A nanobody against the sigma factor-binding protein Crl

The nanobody covers a patch of Pseudaeromonas Crl built from strands, where aromatic and aliphatic side chains mix with acidic ones, bordered by loops and parts of helices. Every structure and outcome here comes from computation, and no affinity has been measured.

Target sequence: MSAMHPNGRHTQDAFMQLGPYLRPEQSDSQRYFFDCLEVCLNLKHEPELREFWGWWLELTPCDSGFAMKSEFGLFSKEGIWEACTPPAKHKAALGASRQQFLGRLEALLTKWQMALVESRPAPASQPDEQPSAEPA

Starting nanobody: DVQLVESGGGLVQPGGSLRLSCAASGDRFTLPLTGWYRQAPGKQRELVATIGSLGSTYYADSVKGRFTISRDNAKNTVYLQMNSLRPEDTAVYYCNALALLLSGRIGNYWGQGTLVTVSS

Predicted structure:
């Protein structure tokens, strides 16, 4: 029997309590999207021309609970997100924030008798495929 | 629609203090990377301060030491504490938030502004 998922509003409310990361405007019962934007470059420019180091995380319902995908990366001045490893001085704080979030998420899902399952991203041999990055 | 709402503006004498608040309307938007900008009459809008999701801050040179940006995640609110105000701080102050979109682009959200007037 597949895991019984709570209704979407209850799930969203619970996920909002895990940190300041949930994007309700990018989330629904089929997908919950989270971001953390922290290190800002080009600070004297208009906001849309600035660059940011951060991470995102996406949860989709599956039979055992939720499947997750996540990336560290840079929102570049070209106006797009690029998956990449932040410089060491920034990765420690960003990595810690994501691990703390994952810990709280796993504890919540355990209370719901659900698993958190890593989704495999597109294989490395498919450099042009980005399943979660399609334009809106 | 995401709507940011600023509050806390007003008339204050030089040397005074004000605290501005920025919140999203309802529970539909958690504040991500957030900043304050200001625009004086006849001037271009300029960055005042910014705070990241984890609390890293930046301040424009003109306000460093006098203004403090902070966030309260439990209240989903970002604050700008403005001390030692000067007449040149007179401006409309705008809250700005940046969030990553599913498309890989940036969502750029502005409030409608709150007026701060520093005058004797």
């Amino acid at each position: 029997m597949s895991a019984m998922h709570p209704n979407g509003r209850h799930t969203q409310d619970a996920f909002m309590q895990l940190g300041p990361y949930l994007r309700p405007e990018q989330s629904d019962s089929q997908r919950y999207f989270f971001d953390c934007l922290e290190v800002c470059l080009n600070l004297k420019h208009e906001p849309e021309l600035r660059e940011f180091w951060g991470w995102w995380l996406e949860l989709t319902p599956c039979d055992s609970g939720f499947a997750m995908k996540s990336e560290f990366g840079l929102f570049s001045k070209e106006g797009i997100w690029e998956a990449c490893t932040p410089p060491a001085k920034h990765k420690a704080a960003l990595g810690a924030s994501r691990q703390q979030f994952l810990g709280r998420l796993e504890a919540l899902l355990t209370k719901w008798q659900m698993a958190l399952v890593e989704s495999r991203p597109a294989p490395a041999s498919q450099p042009d495929e980005q399943p979660s990055a399609e334009p809106a | 629609d995401v709507q940011l709402v600023e509050s806390g503006g007003g008339l204050v004498q030089p040397g005074g203090s004000l605290r501005l608040s920025c919140a999203a309307s309802g529970d539909r938007f958690t504040l991500p990377l957030t900043g304050w900008y200001r625009q004086a009459p006849g001037k271009q809008r300029e960055l005042v301060a910014t705070i990241g999701s984890l609390g890293s801050t930046y301040y424009a040179d003109s306000v460093k030491g006098r203004f403090t940006i902070s966030r309260d995640n439990a209240k989903n609110t970002v604050y700008l504490q403005m001390n030692s105000l000067r007449p040149e701080d007179t401006a409309v102050y705008y809250c700005n938030a940046l969030a990553l979109l599913l498309s890989g682009r940036i969502g750029n959200y502005w409030g409608q502004g709150t007026l701060v007037t520093v005058s004797s």

Numbering runs sequentially along each chain, without an antibody scheme. At the start, CDR1 lies against Crl's loop around Pro20, CDR2 follows its Cys36 to Glu38 strand, and CDR3 reaches its Phe33, Trp56 and Trp81. The framework covers the target's Leu43 and Pro47.

The first variant is Tyr58→Asp + Leu100→Gly, and computed binding goes down sharply. Tyr58 in CDR2 normally rests on Crl's Leu43, while Leu100 in CDR3 nestles among its Phe33, Asp35, Trp56 and Trp81. The variant cannot be placed reliably. Losing hydrophobic contact is a plausible cause at either position.

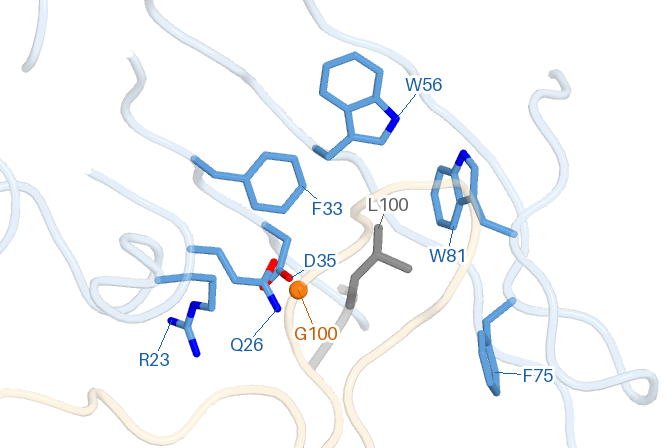
Leu100→Gly near Crl's Phe33, Trp56 and Trp81, with the old side chain gray, the new residue orange and target residues blue. Dashes in these pictures mark polar contacts in a single prediction; a bond that most other predictions lack is treated as absent in the text.

With Asp27→Tyr + Tyr58→Leu + Gly104→Pro, computed binding also falls far below the start, and no dependable pose emerges. Asp27 in CDR1 only grazes the target, but Gly104 in CDR3 makes a backbone hydrogen bond with Crl's Trp81. Proline, rigid and lacking an amide hydrogen, may disrupt that pairing, though its effect is not isolated.

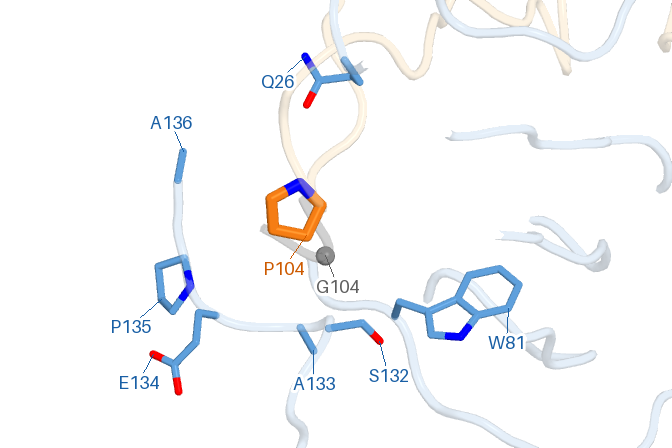
Gly104→Pro laid onto the earlier pose, with Crl's Gln26 and Trp81.

Leu54→Pro + Ser56→Ala + Tyr58→Asp, all in CDR2, lowers computed binding. Proline gives up leucine's contacts with Crl's Tyr21, Ala93 and Leu94, and positions 54 and 56 both lose hydrogen bonds to its Glu38. Asp58 still touches the target's Leu43, which hints that removing Leu100 is the larger problem in the first variant.

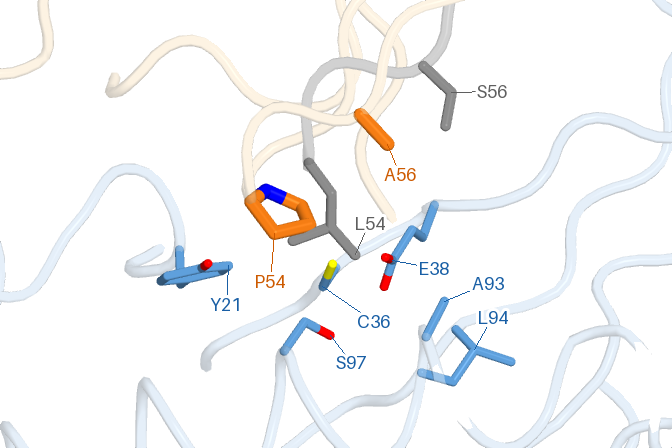
Leu54→Pro + Ser56→Ala beside Crl's Tyr21, Cys36 and Glu38.

Computed binding goes up with Thr30→Arg + Ser56→Ala, which becomes the best design so far. In CDR1, Arg30 gives up threonine's hydrogen bond to Crl's Leu22 but reaches Met16 as well as Pro20. Ala56 keeps the packing and backbone hydrogen bond with the target's Glu38, so the serine hydroxyl appears dispensable.

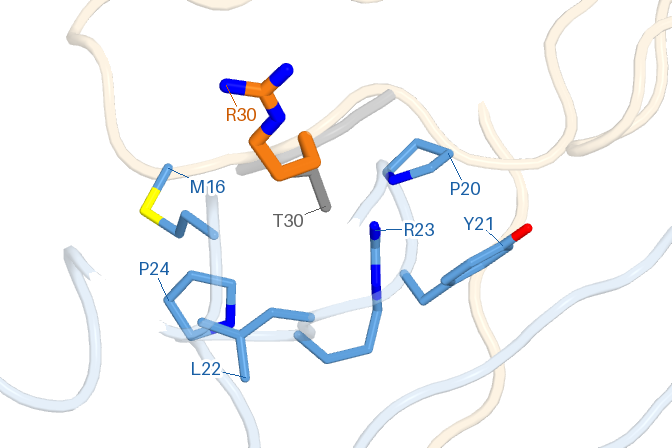
Thr30→Arg with Crl's Met16, Pro20 and Leu22.

Ser53→Asn + Ile106→Leu sends computed binding steeply down. Ser53 in CDR2 hydrogen-bonds to Crl's Leu37 and Glu38, whereas Asn53 hardly reaches that strand and the nanobody shifts. Leu106 in CDR3 adds contacts with the target's Leu37 and Phe52, so the lost strand pairing seems the likelier cause.

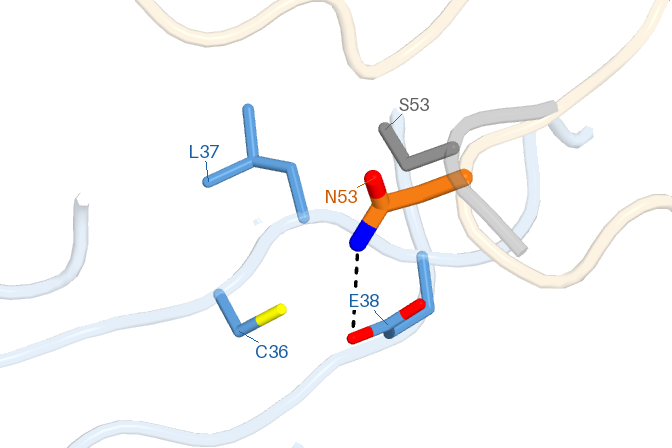
Ser53→Asn by Crl's Cys36, Leu37 and Glu38, with the old binder laid onto the variant's pose.

Ser53→Thr + Leu98→Thr raises computed binding, and both substitutions are carried forward. Thr53 preserves serine's hydrogen bonds and, with its extra methyl group, also touches Crl's Pro20 and Tyr21. In CDR3, Thr98 stays on the target's Phe52 but leaves Pro47, which the binder's Asn108 now contacts. Either substitution could contribute.

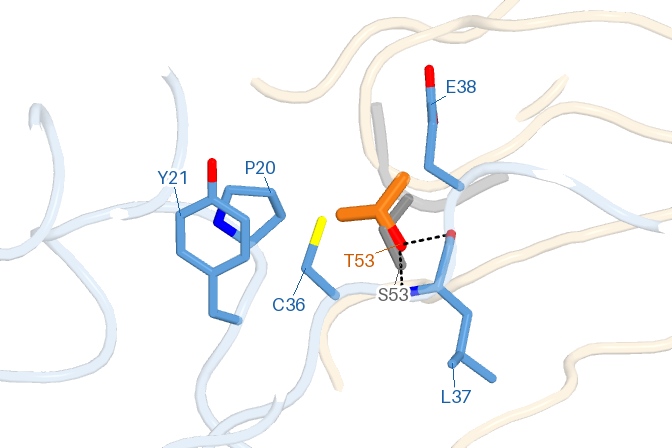
Ser53→Thr among Crl's Pro20, Tyr21, Cys36 and Leu37.

For Leu100→Pro + Leu102→Arg, computed binding drops a long way, leaving no trustworthy pose. These CDR3 leucines both cover Crl's Phe33, and their backbones bond to its Asp35 and Gln26, respectively. Proline may distort the loop, and arginine would bring positive charge near the target's Arg31.

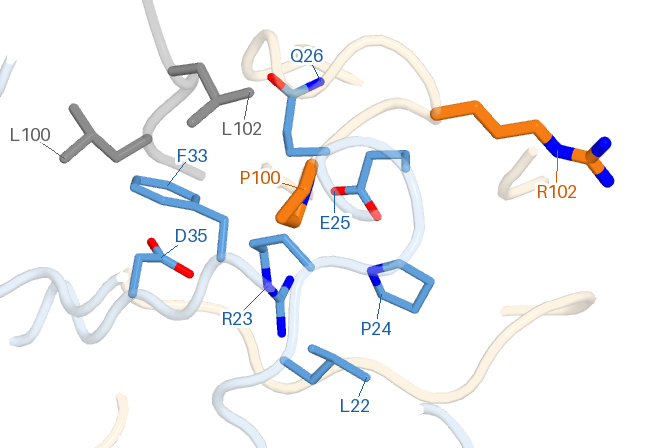
Leu100→Pro + Leu102→Arg laid onto the earlier pose, with Crl's Gln26, Phe33 and Asp35.

Leu33→Tyr + Tyr109→His takes computed binding down. In CDR1, Tyr33 keeps leucine's contacts with Crl's Leu37 and Phe52 and adds Glu38 and Cys40, while His109 in CDR3 loses tyrosine's hydrogen bond to the target's Glu25. The binder's Arg30 also stops packing against Crl's Met16, perhaps because the larger ring at 33 disturbs the fit.

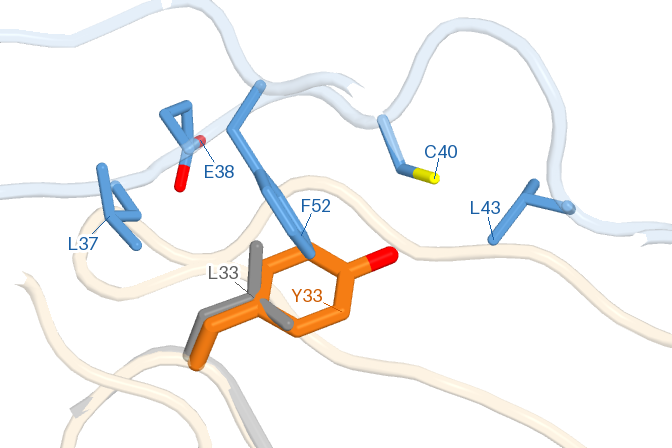
Leu33→Tyr with Crl's Leu37, Glu38, Cys40 and Phe52.

With Arg30→Gln + Tyr58→Met + Tyr109→His, computed binding goes up, making this the best design so far. Gln30 hydrogen-bonds to the backbone of Crl's Met16, Gly19 and Leu22, a natural role for an amide, though the gain cannot be assigned to it alone. Met58 stays on the target's Leu43. His109 here keeps the bond to Crl's Glu25, which casts suspicion on Tyr33 in the previous variant.

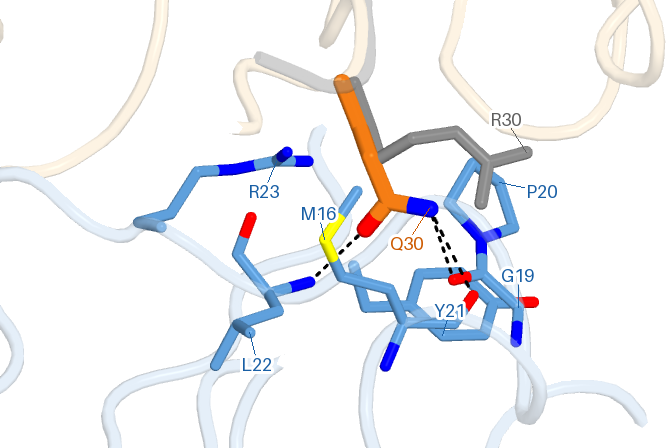
Arg30→Gln beside Crl's Met16, Gly19 and Leu22.

Computed binding goes far down with Gly52→Arg + Ala56→Tyr, and the pose becomes uncertain. Both small CDR2 residues sit by Crl's Glu38. Arginine might seem a good partner for that acid, but there is probably too little room for these large side chains.

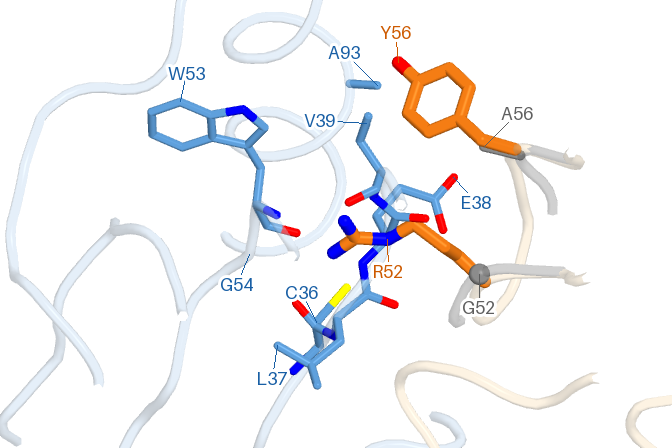
Gly52→Arg + Ala56→Tyr laid onto the earlier pose, with Crl's Leu37 and Glu38.

Leu33→Ile + Leu100→Arg + Gly104→Tyr brings a large fall in computed binding. Ile33 keeps leucine's partners. Arg100 still reaches Crl's Trp56 and Trp81 but loses Phe33 and Leu37, and Tyr104 leans on that same Trp81 without glycine's backbone bond. The contacts point toward CDR3, where a charge may suit the aromatic patch poorly.

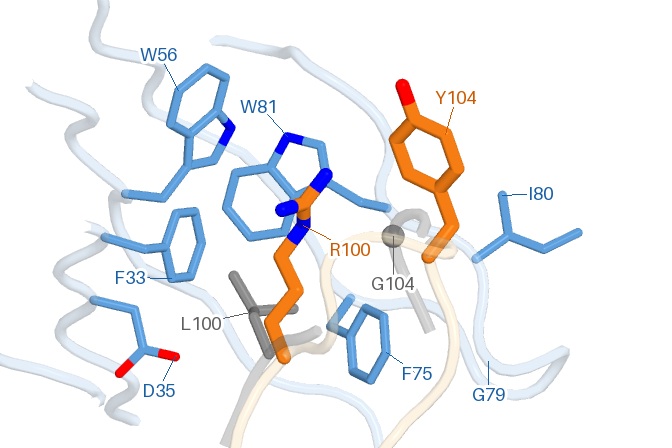
Leu100→Arg + Gly104→Tyr among Crl's Phe33, Trp56, Phe75 and Trp81.

Arg28→Lys + Asn96→Ser leaves computed binding about level and is not kept. In CDR1, Lys28 retains the salt bridge to Crl's Asp13, while shedding both arginine's packing and its close approach to the like-charged Arg9 of the target. These effects may cancel. Position 96 in CDR3 has little contact either way.

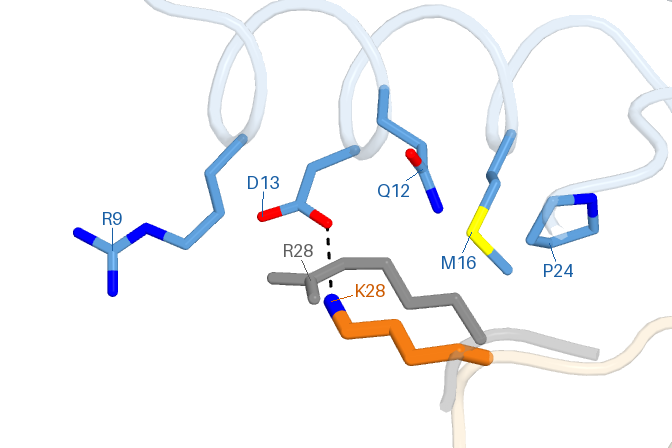
Arg28→Lys with Crl's Arg9, Asp13 and Met16.

After Leu33→Gly + Leu102→Glu, computed binding is down heavily, and the nanobody docks differently. Position 33 leaves Crl's Leu37, Glu38 and Phe52, and position 102 leaves its Gln26, Arg31 and Phe33. Removing hydrophobic side chains from two loops at once probably undermines the original arrangement.

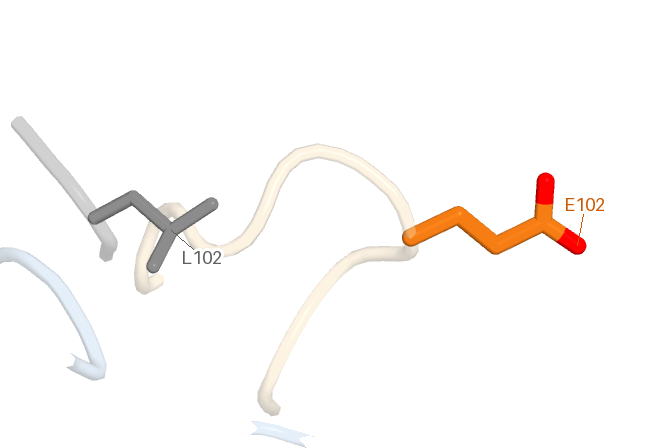
Leu102→Glu, with the old binder laid onto the variant's pose.

Leu33→Phe + Gly52→Ser moves computed binding down. Phe33 trades Crl's Leu37 for Cys40 and Leu43, and Ser52 gains a hydrogen bond to its Glu38. However, the binder's Thr53, Gly55 and Ala56 each lose a backbone bond to that strand, suggesting that the added bulk pushes CDR2 out of place.

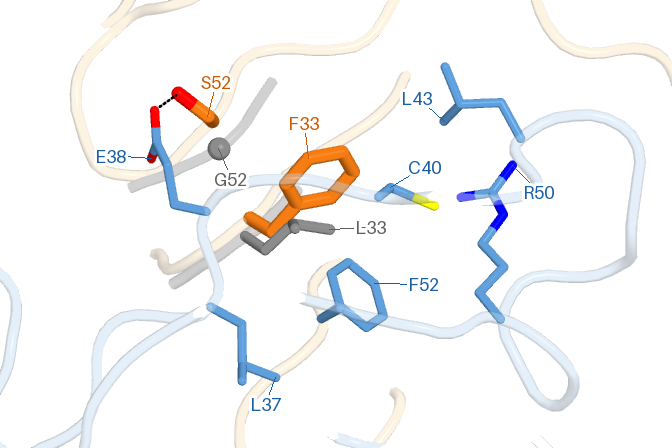
Leu33→Phe + Gly52→Ser near Crl's Leu37, Glu38 and Phe52.

Computed binding declines with Arg28→Tyr + Ala56→Tyr. Neither tyrosine holds a lasting contact, so the salt bridge to Crl's Asp13 and alanine's backbone bond to its Glu38 both disappear. The pose shifts, drawing the binder's Gln30 away from the target's Met16 and Gly19.

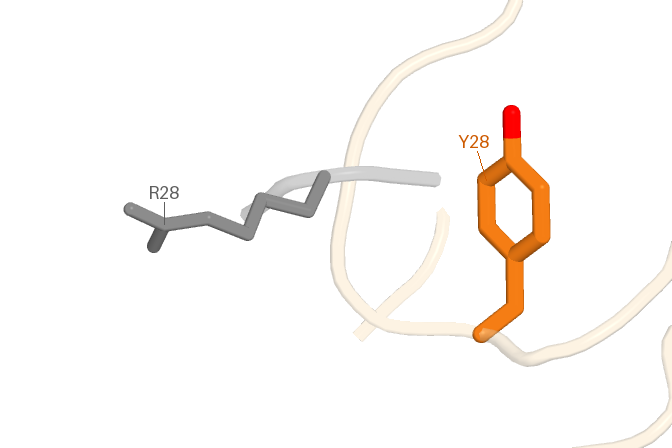
Arg28→Tyr, with the old binder superimposed on the variant's pose.

Arg28→Trp + Arg105→Thr drives computed binding sharply down. Neither new residue settles on the target, and Gln30 is again displaced as the nanobody shifts. Arg105 in CDR3 only brushes Crl's Phe75, Gly79 and Ile80, so the lost salt bridge at 28 is the more visible cause, although the contacts do not explain the size of the fall.

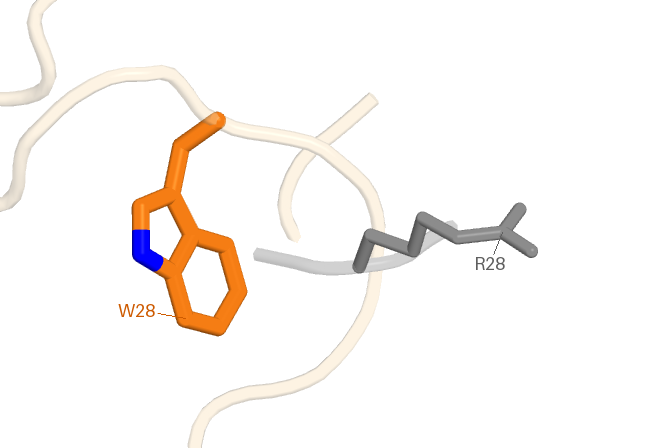
Arg28→Trp, with the old binder laid onto the variant's pose.

The best design overall carries Thr30→Gln + Ser53→Thr + Ser56→Ala + Tyr58→Met + Leu98→Thr + Tyr109→His, and its computed binding is far above that of the start.

Final sequence: DVQLVESGGGLVQPGGSLRLSCAASGDRFQLPLTGWYRQAPGKQRELVATIGTLGATMYADSVKGRFTISRDNAKNTVYLQMNSLRPEDTAVYYCNATALLLSGRIGNHWGQGTLVTVSS

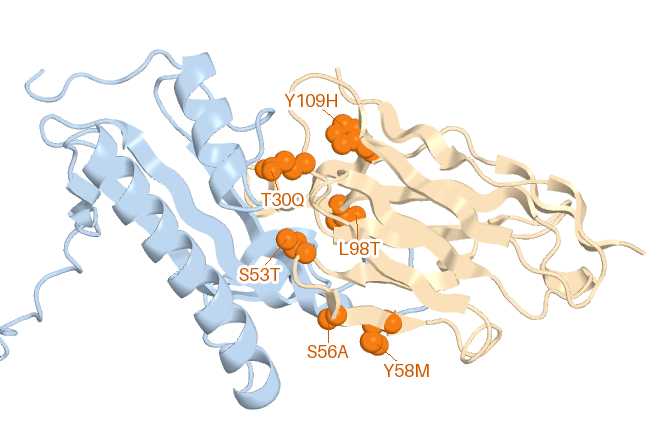
The whole final complex, with Crl pale blue, the nanobody pale orange and side chains that differ from the start as orange spheres.

Because substitutions come in groups, single-position preferences remain inferences. In CDR1, the predictions favor a positive residue at 28 facing Crl's Asp13, glutamine at 30 bonding to target backbone, and leucine at 33 over its Leu37 and Phe52. In CDR2, they favor small residues at 52 and 56, threonine at 53 and leucine at 54, letting the backbone bond to Crl's Leu37 and Glu38. In CDR3, they favor leucines at 100 and 102 on the aromatic patch, and glycine at 104 beside the target's Trp81. They argue against aromatic rings at 28, 33 and 56, charges replacing those CDR3 leucines, and proline where the binder's backbone hydrogen-bonds to Crl.